# Design review: a minibinder against molybdopterin adenylyltransferase

The binder covers a surface of molybdopterin adenylyltransferase from Nitrospirota made up of a strand with accessible backbone groups, the loop that follows it, and neighbouring helices. One side offers small residues, while the other is rich in charged side chains.

Target sequence: MLQVAVIVVSSKIATGSETDTGRAALEQMVAEIPGKVALYEVVPDDRRAVAERLAAIADAGQADVILTIGGTGVRPTDWAPEATRDVVGKEIPGIGEAMRQESVKKVKTAMLSRGTAGIRGGTLIVNLPGSPRGAKDNLGVILPILEHTVEKIRKQTASHQR

Starting binder, 73 residues: SEEYERQRRELRRLARKWIREIAGDRMTDEEAERVVDNYDRGLSSAIAELVPNPDFARRIGGAYVRAFLAAKQ

The two are predicted to dock like this:
């Protein structure tokens, strides 16, 4: 069963000026695969705070997958992809590309999303857009490959086995 | 649980200290308590990790203080 952490990156939710309405849908989607949301947290739009929280969760082995929600656009406060790059050893650009490719079919401004993914130790980190619909739609793109991806990240392999 | 509630109270006590250090008189007591409430709520699943790691807890808590101060402007 995959252990999933959700980190909402939003100063508006952190200050209470906006209500987080996306939690239940994300929890339901994660439960559609053998998975559960083990952590659900809010961190303001602060690159260092986000990066340090991502690293802490990954290093403690608290999650197989960390999903960040928000901070992926072009606003001056949007730093989730950079926070992710600050703490991963390998970036997986194909994940962000797949999510944008599907999203652009629905709305052209999805081009502005800078979401990416990467690996820290045994943990996959994926950036999702902040809107509840955007987060749900983008999670749906990657949900079919999450279990396989985590298996590959954690599997001890001989040099000629993959 | 009793241990979780004890740790929660300790985190809130530490957060009030950091708010005073970071914000000074730029926050009223009522505003500071709202920030403490927001931090407690936002990091409720992390309390057992934050309490024994006060420098780490302060960095996230400081981000909450700065977000609140920016929203006042």
């Amino acid at each position: 069963m995959l252990q999933v952490a959700v980190i909402v990156v939003s100063s508006k939710i952190a200050t209470g000026s906006e209500t987080d309405t996306g939690r239940a849908a994300l929890e339901q989607m994660v439960a559609e695969i053998p998975g559960k949301v083990a952590l659900y947290e809010v961190v303001p739009d602060d690159r260092r705070a986000v990066a340090e929280r991502l690293a802490a969760i990954a290093d403690a082995g608290q999650a197989d997958v960390i999903l960040t929600i928000g901070g992926t656009g072009v606003r001056p406060t949007d730093w989730a992809p950079e926070a992710t790059r600050d703490v991963v050893g390998k970036e997986i650009p194909g994940i962000g590309e797949a999510m944008r490719q599907e999203s652009v079919k629905k709305v052209k401004t999805a081009m502005l999303s800078r979401g990416t993914a990467g690996i820290r130790g045994g943990t996959l980190i994926v950036n999702l857009p902040g809107s509840p619909r955007g987060a749900k739609d983008n999670l749906g793109v990657i949900l079919p490959i999450l279990e396989h991806t985590v298996e590959k990240i954690r599997k001890q392999t001989a040099s000629h086995q993959r | 649980s009793e241990e979780y509630e004890r740790q929660r109270r300790e985190l809130r006590r530490l957060a009030r200290k950091w708010i005073r250090e970071i914000a000074g008189d730029r926050m009223t007591d009522e505003e500071a308590e709202r920030v403490v409430d927001n931090y407690d709520r936002g990091l409720s699943s992390a309390i057992a990790e934050l309490v024994p790691n006060p420098d780490f807890a302060r960095r996230i808590g400081g981000a909450y203080v700065r977000a609140f101060l920016a929203a006042k402007q």

All structures and binding outcomes here are computed, with no measurement behind them.

The binder's helix 2 meets the target strand from Leu39 to Val43, and its helix 3 lies over the target's Pro44, Asp46 and the helix bearing Glu52 and Arg53. Each design is made from, and compared with, the best one so far, called the reference.

## The target strand and the Pro44 loop

Y64E has a large predicted cost for complex formation. The binder's Tyr64, on helix 3, rests against target Ala14 and Pro44 and hydrogen-bonds to the backbone of target Val42. Glutamate yields no reliable bound arrangement, plausibly because it removes the ring and brings a charge to a largely nonpolar spot.

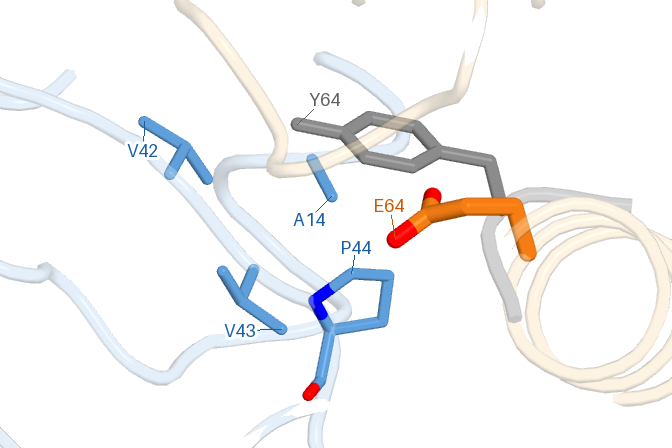
Y64E laid onto the reference pose, with the old side chain gray, the new one orange, and target Ala14, Val42, Val43 and Pro44 blue. In every panel, a dashed line is a polar contact in that particular model; the text counts only contacts that most of the models share.

Once A46T is introduced in helix 2, the binder is predicted to be much weaker. Its Ala46 only grazes target Glu41 and Arg53, whereas threonine presses against both, reaches target Leu39 and hydrogen-bonds to Glu41. The binder's Ser45 meanwhile switches its hydrogen bond from Glu41 to the backbone of target Tyr40, so the added contacts may come at the price of a disturbed fit.

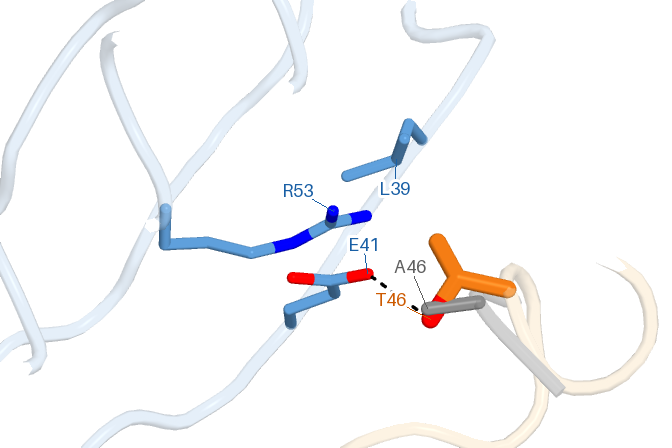
A46T with target Leu39, Glu41 and Arg53.

Helix 3 is altered by A63F, and the modelled grip loosens sharply. The binder's Ala63 sits against target Pro44 and Asp46. With phenylalanine the binder cannot be placed with confidence, which suggests there is no room for a ring.

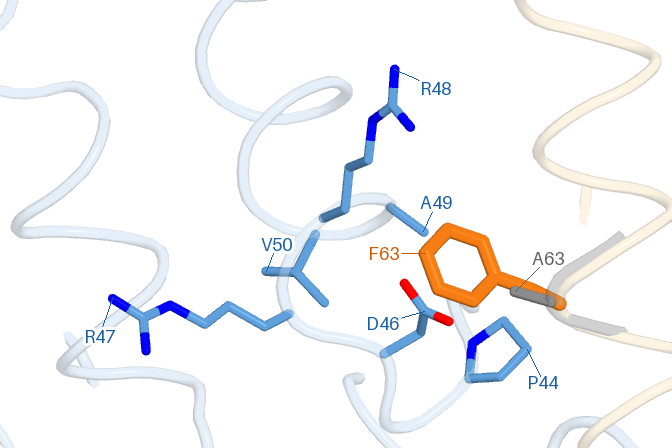
A63F laid onto the reference pose, with target Pro44 and Asp46 through Val50.

## The end of helix 2

Predicted affinity for the P52A variant goes up, and it becomes the reference. Neither proline nor alanine keeps a contact with the target, so contacts do not explain the gain. Alanine may let the end of the helix settle more comfortably.

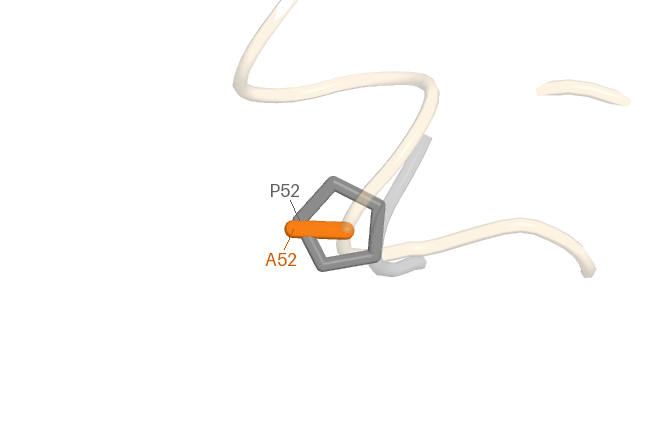
P52A, with no target residue near enough to draw.

## Around the target's Val42

The Y64S variant is predicted to perform far worse than the new reference. No dependable complex emerges, and serine is probably too short to replace either the tyrosine's packing on target Ala14 and Pro44 or its bond to the Val42 backbone, despite having a hydroxyl.

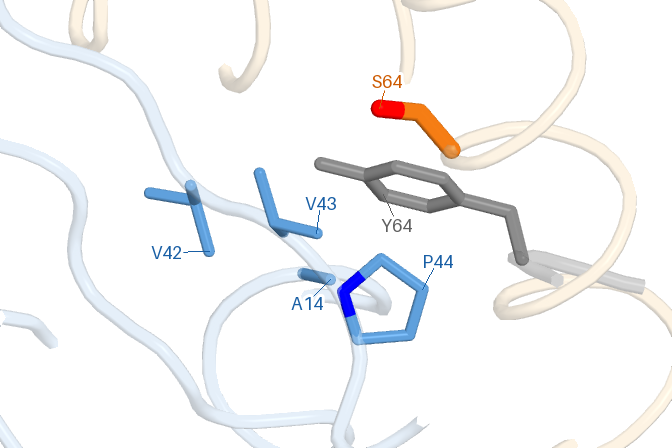
Y64S with target Ala14, Val42, Val43 and Pro44.

If G42A is made, binding is expected to be far poorer. The binder's Gly42, in helix 2, forms a backbone-to-backbone hydrogen bond with target Val42. Alanine leaves the binding mode uncertain, suggesting that even a methyl group hinders so close an approach.

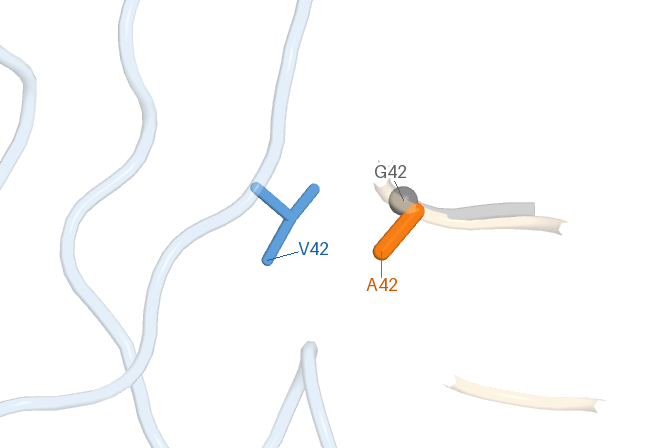
G42A with target Val42.

For complex formation, Y64I means a large computed loss. The binder has no convincing placement, so hydrophobicity alone appears insufficient here. Branched isoleucine offers neither a flat ring for target Ala14 and Pro44 nor a hydroxyl for the Val42 backbone.

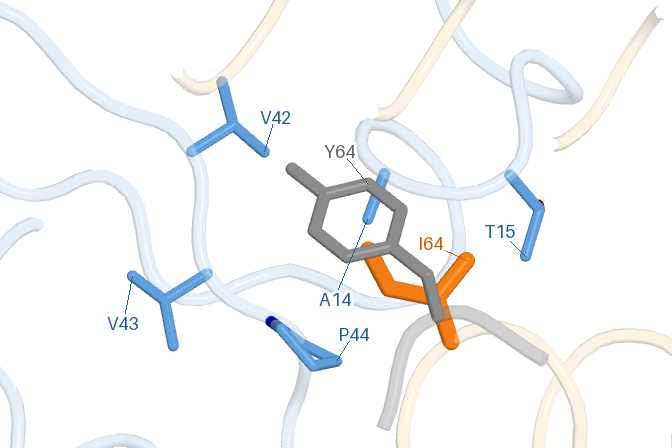
Y64I with target Ala14, Thr15, Val42, Val43 and Pro44.

With A46V in place, the binder is predicted to be weaker. Alanine's light touch on target Glu41 and Arg53 gives way to packing on Leu39 and Glu41, and the binder's Arg59 stops packing against target Glu52. As with threonine, a branched side chain seems to fit less well, and both are also poorer helix formers than alanine.

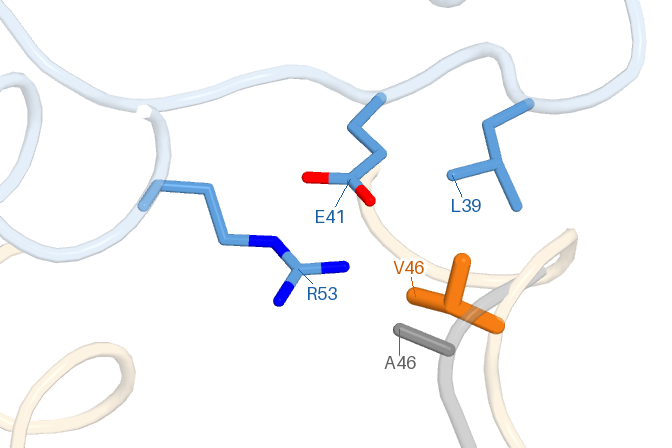
A46V with target Leu39, Glu41 and Arg53.

The change G42F greatly loosens the predicted grip. Phenylalanine lies against target Glu41, Val43 and Arg53, but the backbone bond to target Val42 is gone. Although new packing appears elsewhere, the binder's Leu43 leaves target Glu41, and the salt bridges from binder Glu49 to target Arg53 and binder Arg66 to target Asp46 break. The ring apparently forces a less favorable seating.

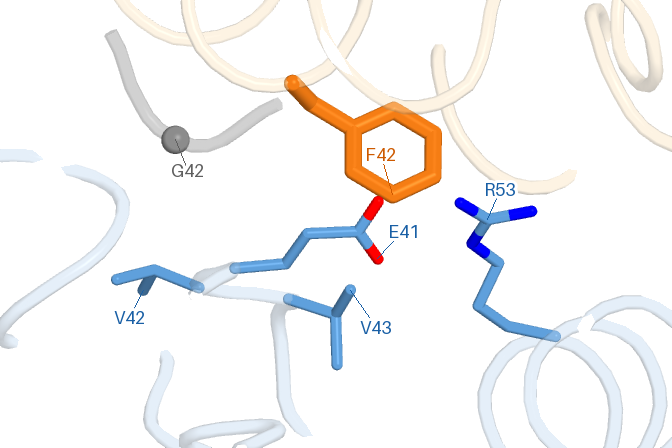
G42F with target Glu41, Val42, Val43 and Arg53.

## The two ends of helix 3

Predicted affinity falls steeply with A67Y. The binder's Ala67 nestles against target Pro44, and tyrosine gives no trustworthy pose. Crowding against the loop is a likely cause.

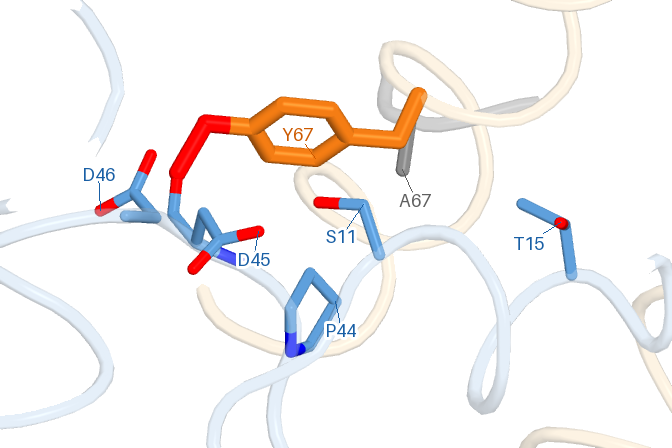
A67Y with target Ser11, Thr15, Pro44, Asp45 and Asp46.

The D55E variant is computed to perform about on par with the reference and is not kept. Neither acid, near the start of helix 3, holds a lasting target contact. The binder's Arg59 gains packing on target Arg48, with no evident benefit.

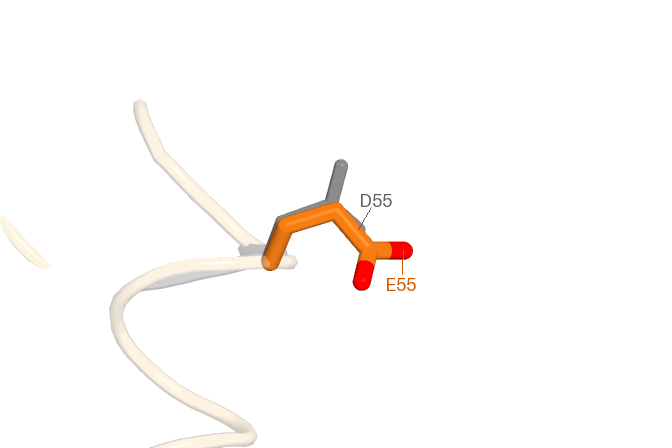
D55E, with no target residue close enough to show.

If A67N is made, the prediction is for much poorer binding. Where alanine lies against target Pro44, asparagine leaves the complex poorly defined. Together with the tyrosine result, this suggests a spot suited to a small nonpolar group.

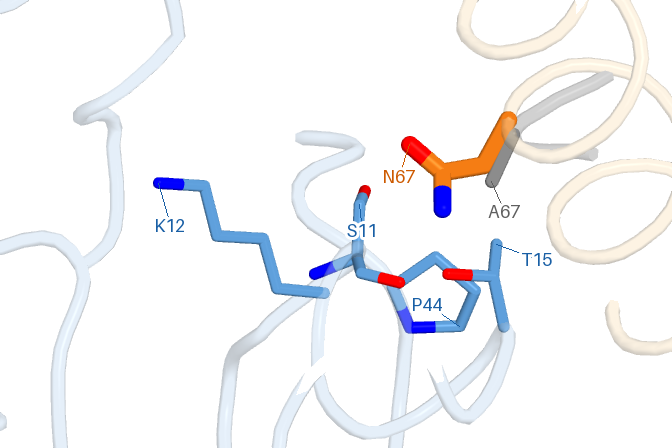
A67N laid onto the reference pose, with target Ser11, Lys12, Thr15 and Pro44.

## Either side of the turn between helices 2 and 3

A48P brings a predicted gain in complex formation and joins P52A in the reference. This helix 2 position has no persistent target contact before or after, so the cause is unclear. Proline usually disrupts helices, but here it might fix a useful local backbone shape.

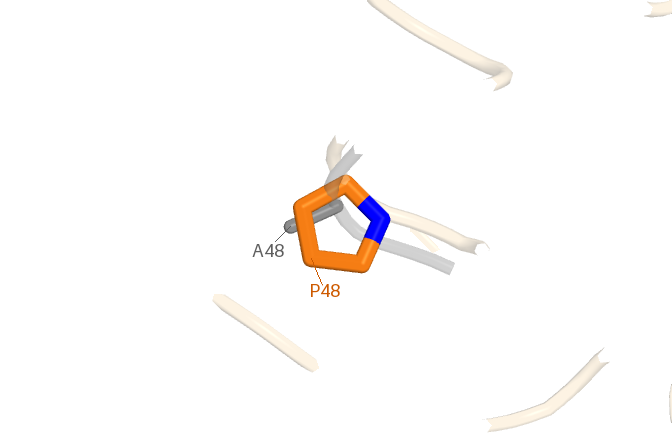
A48P, with no target residue within drawing range.

Once F56L is introduced in helix 3, modelled binding is tighter, and the change is carried forward. Phenylalanine contacts target Glu52, Arg53 and Ala56, while leucine keeps Glu52 and Arg53 and gives up Ala56. The binder's Arg59 also gains packing on target Ala49. The smaller side chain may let helix 3 sit more snugly along the target helix.

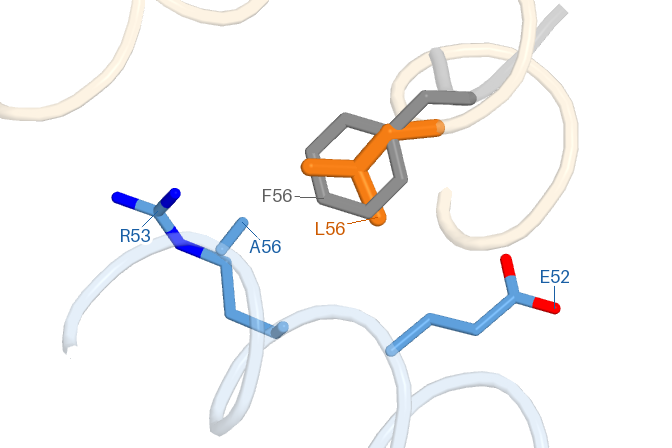
F56L with target Glu52, Arg53 and Ala56.

## Helix 3 over the Pro44 loop

This reference is altered by Y64N, and its computed grip is far looser. Asparagine still touches target Pro44 but loses Ala14 and the Val42 backbone bond. The effect spreads: binder Asn38 loses its hydrogen bond to the target's Ala14 backbone, and binder Ala67 loses a contact with target Ser11. New packing of binder Phe68 on target Thr15 does not appear to compensate.

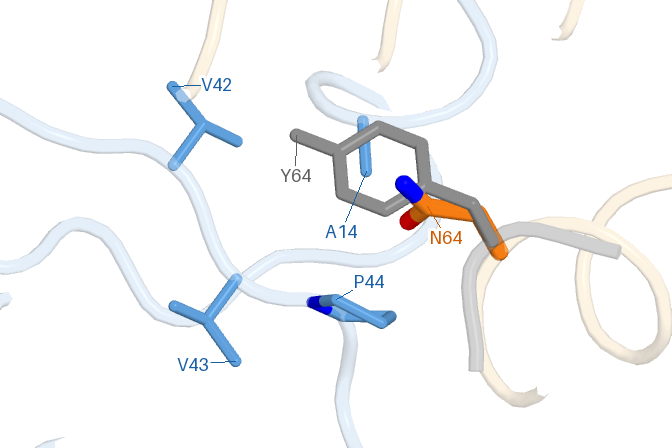
Y64N with target Ala14, Val42, Val43 and Pro44.

Predicted affinity for the Y64F variant goes down. The ring still rests on target Ala14 and Pro44, but without the hydroxyl the Val42 bond disappears. Binder Asn38 and Ala67 suffer the same losses as with Y64N, and binder Arg59 leaves target Ala49. The penalty is milder than for the nonaromatic replacements, which suggests that ring and hydroxyl both contribute.

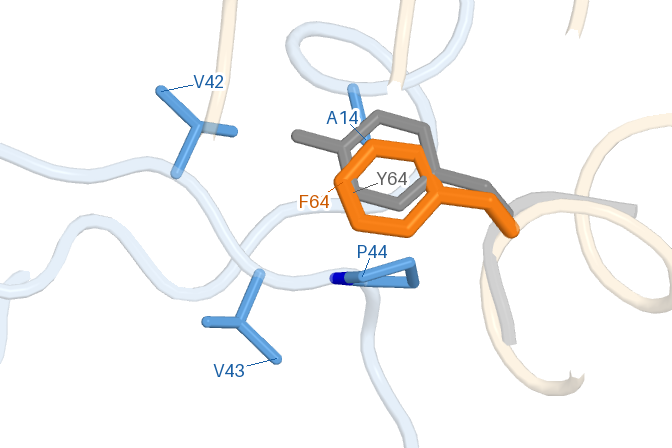
Y64F with target Ala14, Val42, Val43 and Pro44.

The A63L variant is predicted to perform worse than the reference. Leucine keeps alanine's contacts with target Pro44 and Asp46, yet the hydrogen bonds from binder Ser45 to target Glu41 and binder Glu49 to target Gln62 are lost, as is binder Arg59's packing on target Ala49. Bulk here probably displaces the binder, consistent with A63F.

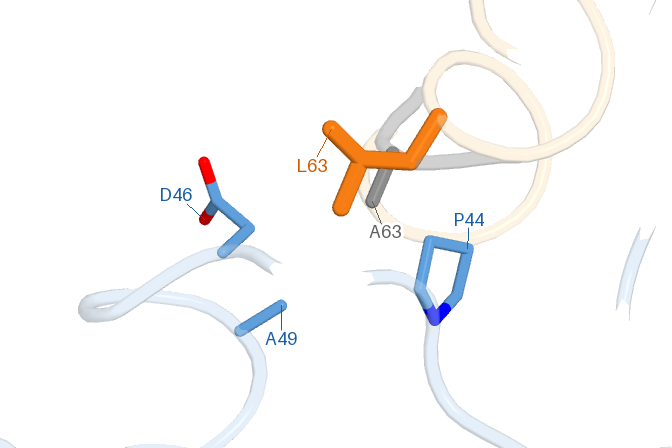
A63L with target Pro44, Asp46 and Ala49.

## The charged target helix

If R59I is made, binding is expected to be comparable, and the reference stands. Arginine and isoleucine, on helix 3, both lie against target Arg48, Ala49 and Glu52. The change removes a salt bridge to Glu52 but also a positive charge close to Arg48, and these effects may roughly cancel.

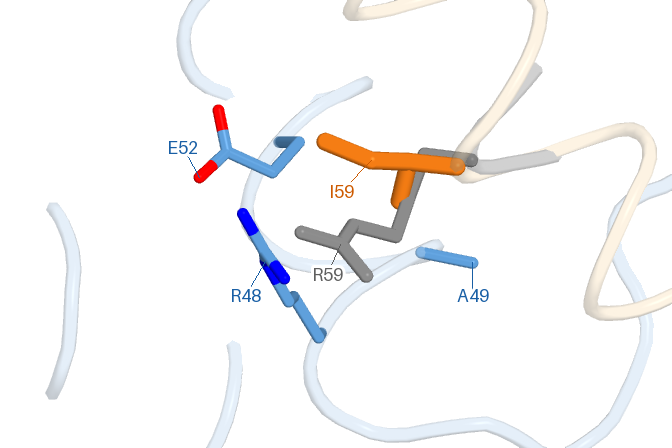
R59I with target Arg48, Ala49 and Glu52.

## The whole interface

The best design combines A48P, P52A and F56L. It is predicted to bind far better than the starting binder, with a confidently modelled interface.

Final sequence: SEEYERQRRELRRLARKWIREIAGDRMTDEEAERVVDNYDRGLSSAIPELVANPDLARRIGGAYVRAFLAAKQ

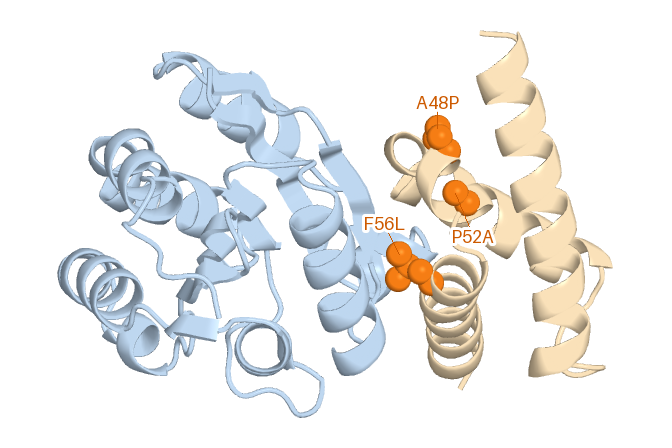
The final complex, with the target pale blue, the binder pale orange, and the side chains changed by A48P, P52A and F56L as orange spheres.

The predictions favor a binder that engages the backbone of target Val42 through glycine at position 42 and tyrosine at 64, whose ring also covers target Ala14 and Pro44. They favor alanine at binder positions 46, 63 and 67, where every larger residue tried lowers predicted binding, even when it adds contacts.

Against the target helix, leucine is preferred to phenylalanine at binder position 56, while 59 accepts arginine or isoleucine. Away from direct contact, the binder's Pro48 and Ala52 are favored, and either acid serves at 55.

Polar links surround this core: binder Asn38 to the backbone of target Ala14 and Thr15, binder Ser45 to target Glu41, binder Glu49 to target Gln62, and binder Arg66 to target Asp46. The binder's Leu43 and Ile60 add packing on target Glu41 and Arg53, respectively. These binder positions are not varied, so their individual worth is unknown. The predictions argue most strongly against replacing the binder's Tyr64 or adding bulk where its helices meet the target strand and the Pro44 loop.